Nanobody changes at a helical site on an LpdD-like protein

A phenylalanine on one of the target's helices lies at the center of this site, with a tryptophan one turn away and charged residues around the edge. The target is an LpdD-like chaperone-like domain-containing protein from Bacillaceae, and the binder is a 113-residue nanobody.

Target sequence, possibly a single domain of the protein: MVKCEITRVGEDDLILVTGGTKPHIGAIVLCTWDGIQAHVVSHGLPHHKEEKLYIELAQLWCTTFKKNVVLTGGIHIDNATKEDIEMLVNKTWESFFLLMANNKVSIIK

Starting nanobody: QVQLQESGGGLVQPGGSLRLSCAASGTSFFSNTVGWYRQAPGKERELVASINRDGIILYAESVEGRFTISRDNVKNTLYLQMNSLKPEDTAMYYCRDFYRSSWGQGTQVTVSS

Folding the sequences together gives this model.
Amino acid sequence: MVKCEITRVGEDDLILVTGGTKPHIGAIVLCTWDGIQAHVVSHGLPHHKEEKLYIELAQLWCTTFKKNVVLTGGIHIDNATKEDIEMLVNKTWESFFLLMANNKVSIIK
Amino acid sequence: QVQLQESGGGLVQPGGSLRLSCAASGTSFFSNTVGWYRQAPGKERELVASINRDGIILYAESVEGRFTISRDNVKNTLYLQMNSLKPEDTAMYYCRDFYRSSWGQGTQVTVSS
Repeated sequence: MVKCEITRVGEDDLILVTGGTKPHIGAIVLCTWDGIQAHVVSHGLPHHKEEKLYIELAQLWCTTFKKNVVLTGGIHIDNATKEDIEMLVNKTWESFFLLMANNKVSIIK
Repeated sequence: QVQLQESGGGLVQPGGSLRLSCAASGTSFFSNTVGWYRQAPGKERELVASINRDGIILYAESVEGRFTISRDNVKNTLYLQMNSLKPEDTAMYYCRDFYRSSWGQGTQVTVSS
């Protein structure tokens, strides 16, 4: 199961993406909107592969909503198979797009 | 292995319409979150529209009301109907399957007089 949670920090967003059996921090991404384009700074923890995915998520949020965002969290399953990893990636995108859809409704109001 | 093939791009006048198609093999569009991105020269790639397996749709604000995403489960094909096209819609359009993180090669849409 993958969970995406958002906390507003003024006009900026903080998003926590967690999943698997042992949630922890595996990566952190800052994506800032300068009025024209997104700028990304990230750090991945050793032995964690979430950084690339989290960069994609943060960039998507930042360019879609034109907002600064910090995205962090981690996804871990002990002894994950290739199929487990693919399922977690799919569930991550599913959860994240639901968060985006909900955020769009909130902005319109 | 997932293969995605976009088509339907072209040159069109402002106010015109185009319908983009993305045919897929190696994946099922109705089971995945799928969508369209675009990238204009010198700009960031941006999401245009997405649809998840439950039929929840997200549009970029700049295209909402003008573009419609849909899919055909029998043909395993994703569509983007683009109406009221504007010069700022000029871009390379890519289809994406988020389950496999796969991209197509893109199809060019050019809107100019």

Numbering runs sequentially along each chain and follows no antibody scheme. All structures and shifts in binding described here are computed, and none is measured.

At the start, binder Thr33, Ser50 and Phe98 surround the central target residue, Phe97, and Phe98 also meets target Trp93. Leu58 in the binder's CDR2 lies against target Met100 and Lys104, while framework residues Tyr37 and Leu47 cover target Leu60. Binder Arg53, Arg96 and Arg100 pair with target Glu94, Glu56 and Glu86, respectively. Each trial modifies the best design so far and is compared with it.

Trial 1, L58T, is predicted to destabilize the complex greatly. Binder Leu58 rests on target Met100 and Lys104, and with threonine there the nanobody cannot be placed reliably. The shorter, more polar side chain probably covers too little of this patch.

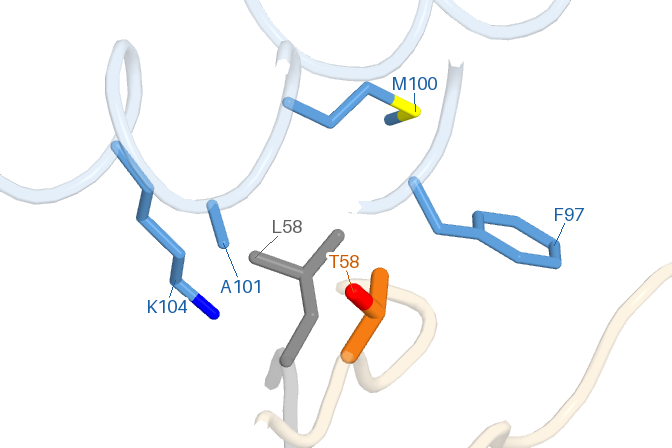
Binder change L58T, with the old side chain in gray, the new one in orange, and target Phe97, Met100, Ala101 and Lys104 in blue. The close-ups each come from a single predicted structure, whose polar contacts are dashed; the description keeps to bonds found in a majority of the models.

Trial 2 combines Y59Q and Y99K and leaves predicted affinity about the same, so neither is kept. Binder position 59 hydrogen-bonds to target Lys104 through its backbone, and that bond survives the change. Binder Lys99 retains the tyrosine's contact with target Asn90 and also reaches Glu86, with no net benefit for the pair.

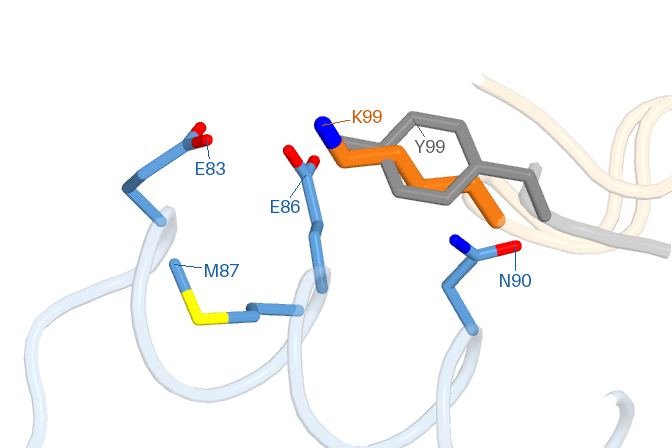
Y99K beside target Glu83, Glu86, Met87 and Asn90.

In trial 3, L58E gives a far lower predicted affinity. No dependable binding geometry emerges, plausibly because a carboxylate is costly to bury where leucine covers target Met100, even with Lys104 nearby.

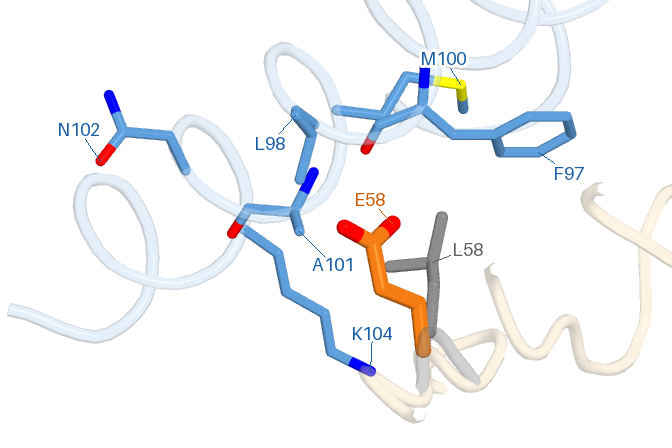
L58E laid onto the earlier design's pose, near target Phe97, Met100, Ala101 and Lys104.

Trial 4 makes N52V, L58G, F98L and R100H, which together are expected to hurt badly. The binder gives up its Leu58 side chain, the ring that meets target Trp93 and Phe97, and the arginine paired with target Glu86. Its placement becomes uncertain, and no single change can be blamed.

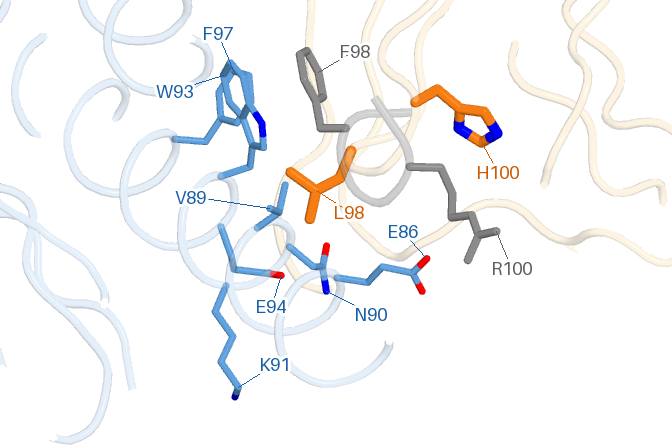
F98L and R100H laid onto the earlier design's pose, near target Glu86, Asn90, Trp93 and Phe97.

With N52K, R96W, F98M and Y99N in trial 5, predicted affinity is much lower. Tryptophan cannot reproduce the salt bridge from binder Arg96 to target Glu56, which may contribute, but there is no trustworthy model of the new contacts.

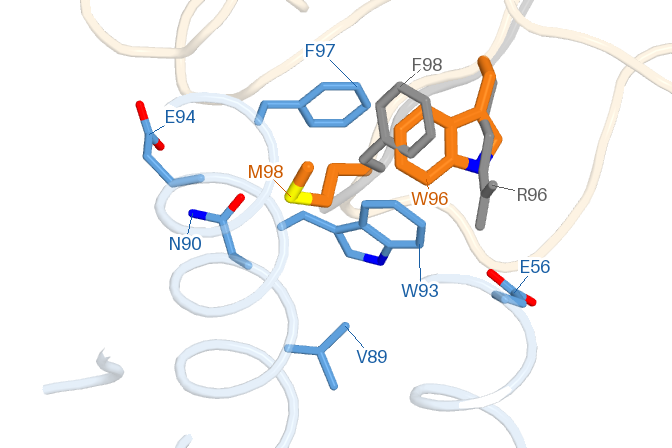
F98M and R96W laid onto the earlier design's pose, near target Glu56, Trp93 and Phe97.

Trial 6 pairs R53G with L58T and is predicted to destabilize the complex severely. Glycine removes the side chain that bridges to target Glu94, and the nanobody finds no clear position. L58T alone could account for this, as trial 1 shows.

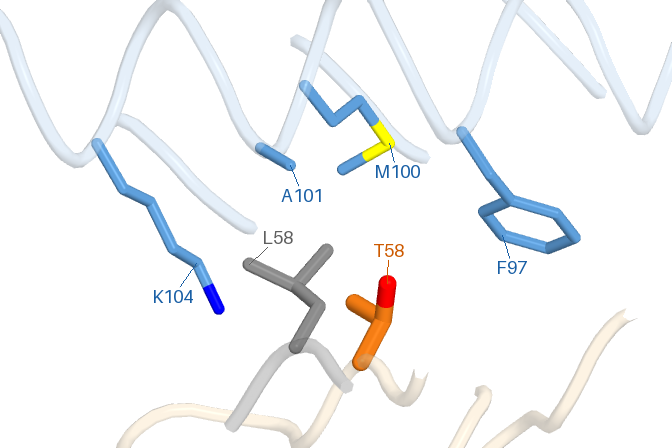
L58T beside target Phe97, Met100, Ala101 and Lys104.

Trial 7, T33V, gives a far higher predicted affinity and becomes the best design so far. Both side chains at this CDR1 position lie against target Phe97. Valine has nearly the shape of threonine but carries a methyl in place of the hydroxyl, so the gain likely comes from offering the aromatic ring a fully nonpolar surface.

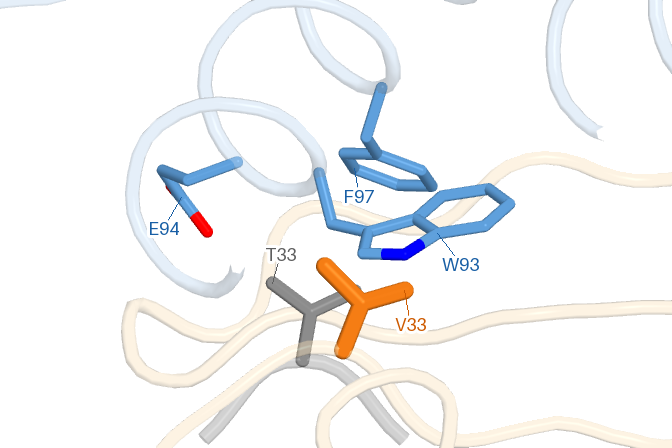
T33V beside target Trp93, Glu94 and Phe97.

Trial 8 makes L58K and is expected to hurt greatly. Binder Leu58 now touches target Phe97 as well as Met100 and Lys104, whereas the lysine variant has no reliable fit. The poor showing of both charges suggests that this patch needs a hydrocarbon side chain.

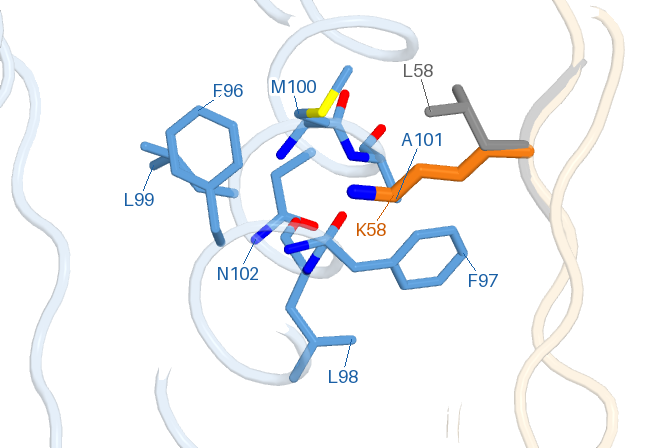
L58K laid onto the earlier design's pose, near target Phe97, Met100 and Ala101.

In trial 9, S28T, S31L, L58I and Y99N are predicted to stabilize the complex, and all four are carried forward. Binder Ile58 stays on target Phe97 and Met100 and trades Lys104 for Ala101. Where Tyr99 leans on target Glu86 and Asn90, binder Asn99 hydrogen-bonds to Asn90 and meets Trp93. Binder Val33 also reaches target Trp93, Phe98 reaches target Leu60, and Arg100 hydrogen-bonds to target Asn90. Binder Thr28 and Leu31 make no lasting contact, so positions 58 and 99 are the likelier contributors, though neither is isolated.

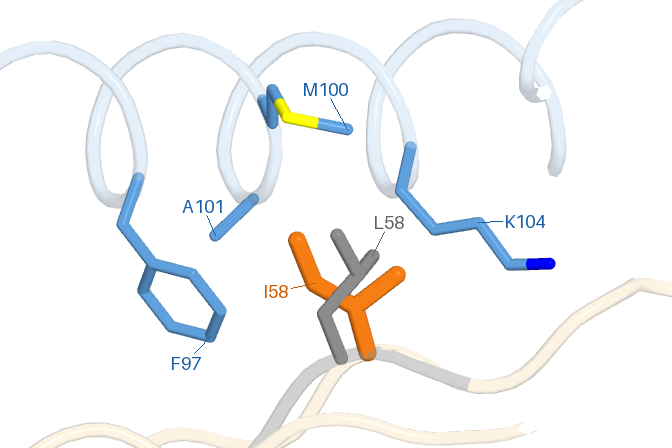
L58I beside target Phe97, Met100, Ala101 and Lys104.

Trial 10 introduces V33L, S50I, I51D and I58Q, and predicted affinity is far lower. All four binder positions border target Phe97, although 50 and 51 only graze it. Added bulk and polarity around the ring may both matter, but the resulting complex is too uncertain to show how.

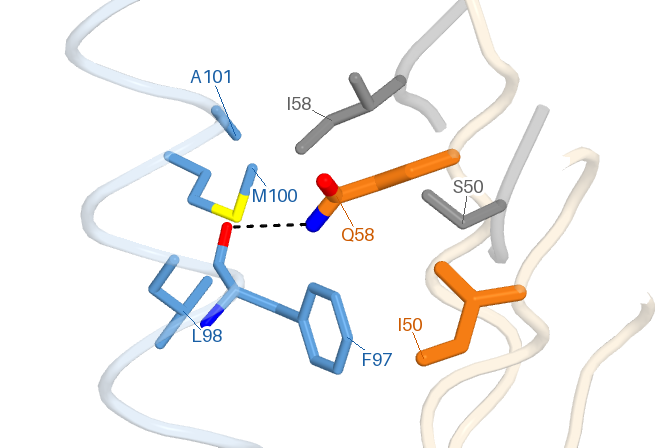
I58Q and S50I beside target Phe97, Leu98, Met100 and Ala101.

N99W and S101K, in trial 11, are predicted to destabilize the complex strongly. Binder Trp99 spreads over target Glu86, Val89 and Asn90, but lacks the asparagine's hydrogen bond and its contact with target Trp93. The contacts that binder Val33, Phe98 and Arg100 gain in trial 9 also disappear, suggesting that the large ring disturbs the surrounding fit. Binder Lys101 replaces a hydrogen bond to target Glu56 with a salt bridge, but neither this nor new contacts with target Glu94 compensate.

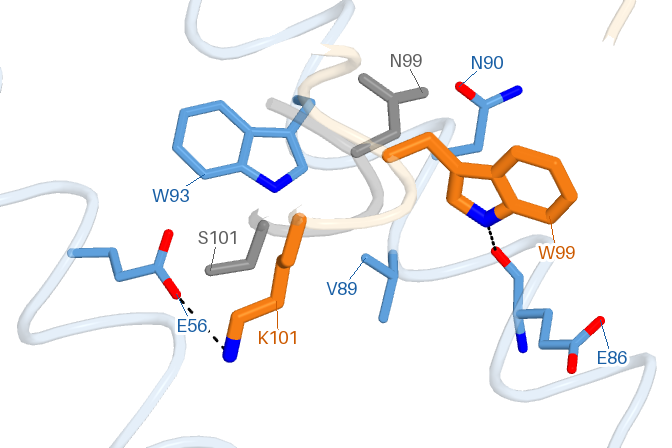
N99W and S101K beside target Glu56, Glu86, Val89, Asn90 and Trp93.

Trial 12 combines V33R, S50N, R53S and I58M and is expected to hurt severely. Binder Arg33 forms a salt bridge with target Glu94 but leaves Trp93, and the nanobody shifts. Binder Met58 misses target Ala101, and Phe98 loses target Leu60. Around target Phe97, binder Leu47 and Asn50 come into contact as Asn52 and Ile56 drop away. The rearranged packing seems to cost more than the new charge pair returns.

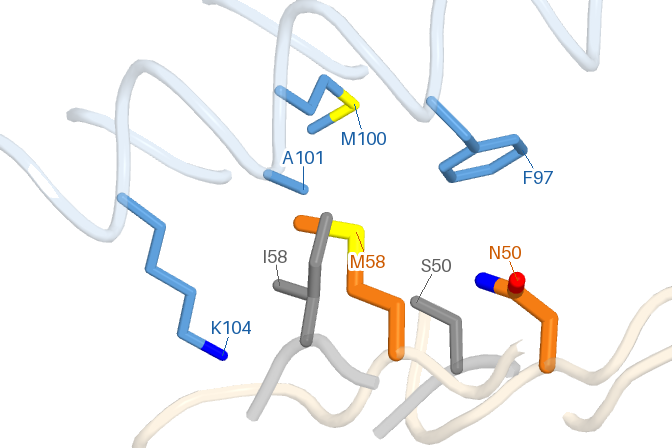
I58M and S50N beside target Phe97, Met100, Ala101 and Lys104.

For R96M in trial 13, predicted affinity is much lower. Methionine keeps much of the arginine's length but none of its charge, and the nanobody no longer settles in a definite position. This single change points to the salt bridge with target Glu56 as an important anchor.

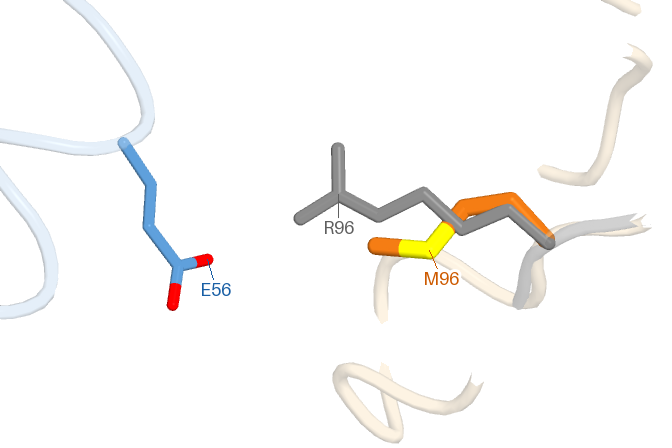
R96M laid onto the earlier design's pose, near target Glu56.

Trial 14 makes R53W, I56V, F98L and R100E, which are predicted to destabilize the complex greatly. The replaced side chains include binder Ile56 on target Phe97, Phe98 on target Leu60 and Trp93, and Arg100 on target Asn90. Binder Glu100 might be repelled by target Glu86, but without a credible bound structure the cause stays open.

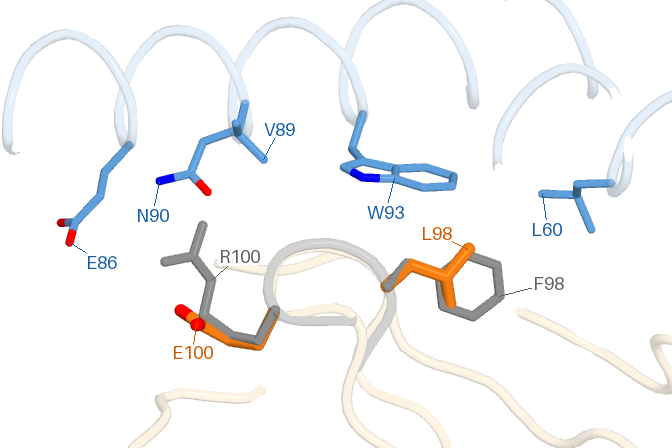
F98L and R100E laid onto the earlier design's pose, near target Leu60, Glu86, Asn90 and Trp93.

In trial 15, R53H and F98I are expected to hurt badly. The variant cannot be positioned with any certainty. Binder Arg53 only brushes target Glu94 in the best design so far, so suspicion falls on Ile98, whose branch close to the main chain may disturb the backbone hydrogen bond to target Trp93.

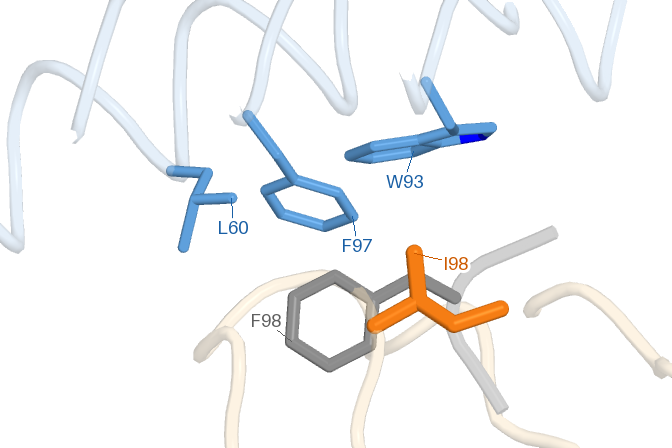
F98I beside target Leu60, Trp93 and Phe97.

Trial 16 pairs F29I with F98N, and predicted affinity is higher, so both are kept. Binder position 29 has no steady contact before or after. Binder Asn98 preserves the packing and backbone hydrogen bond with target Trp93 but gives up Leu60, and binder Arg100 loses its bond to target Asn90. The contacts do not explain the gain, though they show that a ring at position 98 is dispensable here.

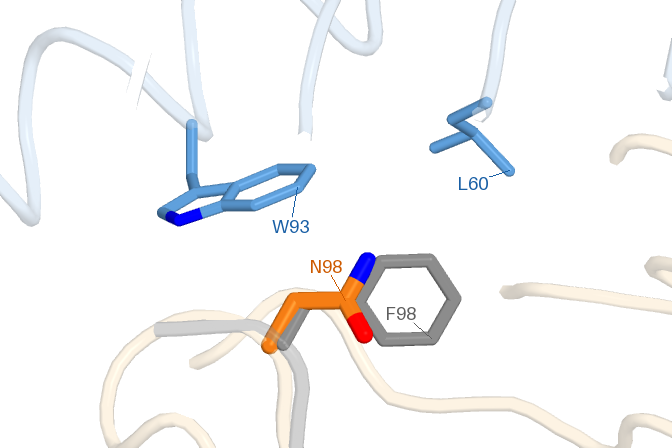
F98N beside target Leu60 and Trp93.

Trial 17, S50D with N98D, is predicted to destabilize the complex severely. The nanobody sits in a different orientation, with Asp98 off the target and Asp50 only grazing target Ala101. Two new carboxylates are probably hard to accommodate against target Trp93 and Phe97.

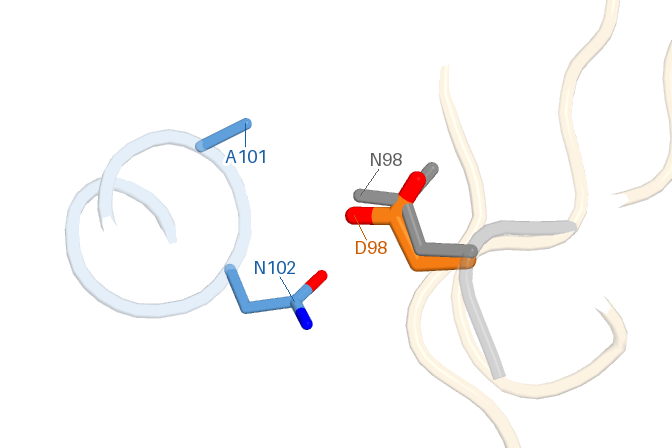
N98D with the old binder laid onto the new pose, near target Ala101 and Asn102.

The best design overall comes from trial 16. It carries S28T, F29I, S31L, T33V, L58I, F98N and Y99N, and its predicted affinity is far higher than that of the starting nanobody.

Final sequence: QVQLQESGGGLVQPGGSLRLSCAASGTTIFLNVVGWYRQAPGKERELVASINRDGIIIYAESVEGRFTISRDNVKNTLYLQMNSLKPEDTAMYYCRDNNRSSWGQGTQVTVSS

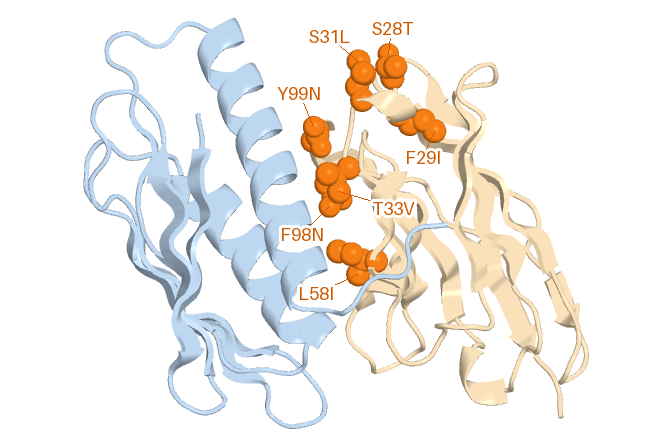
The whole final complex, with the target in pale blue, the binder in pale orange, and side chains that differ from the start as orange spheres.

The predictions favor a binder that covers target Trp93, Phe97, Met100 and Ala101 with aliphatic side chains: valine at position 33, the clearest single gain, and leucine or isoleucine at 58, alongside Ile56. In CDR3 they favor arginine at 96 to pair with target Glu56. Asparagines suit 98 and 99, where they meet target Trp93 and, from 99, bond to Asn90, although each is tested only alongside other changes. The modelled interface also draws on the framework, with Tyr37 and Leu47 on target Leu60, Glu44 on target Gln37 and Ala38, and Glu46 and Glu64 paired with target Lys66 and Lys104.

The predictions disfavor threonine or a charge at binder position 58, and loss of the charge at 96. Less directly, from combined changes, they argue against larger residues at 33, tryptophan at 99, and leucine, isoleucine, methionine or aspartate at 98. A new salt bridge is not expected to help if it comes at the expense of the close fit around the target's two aromatic rings.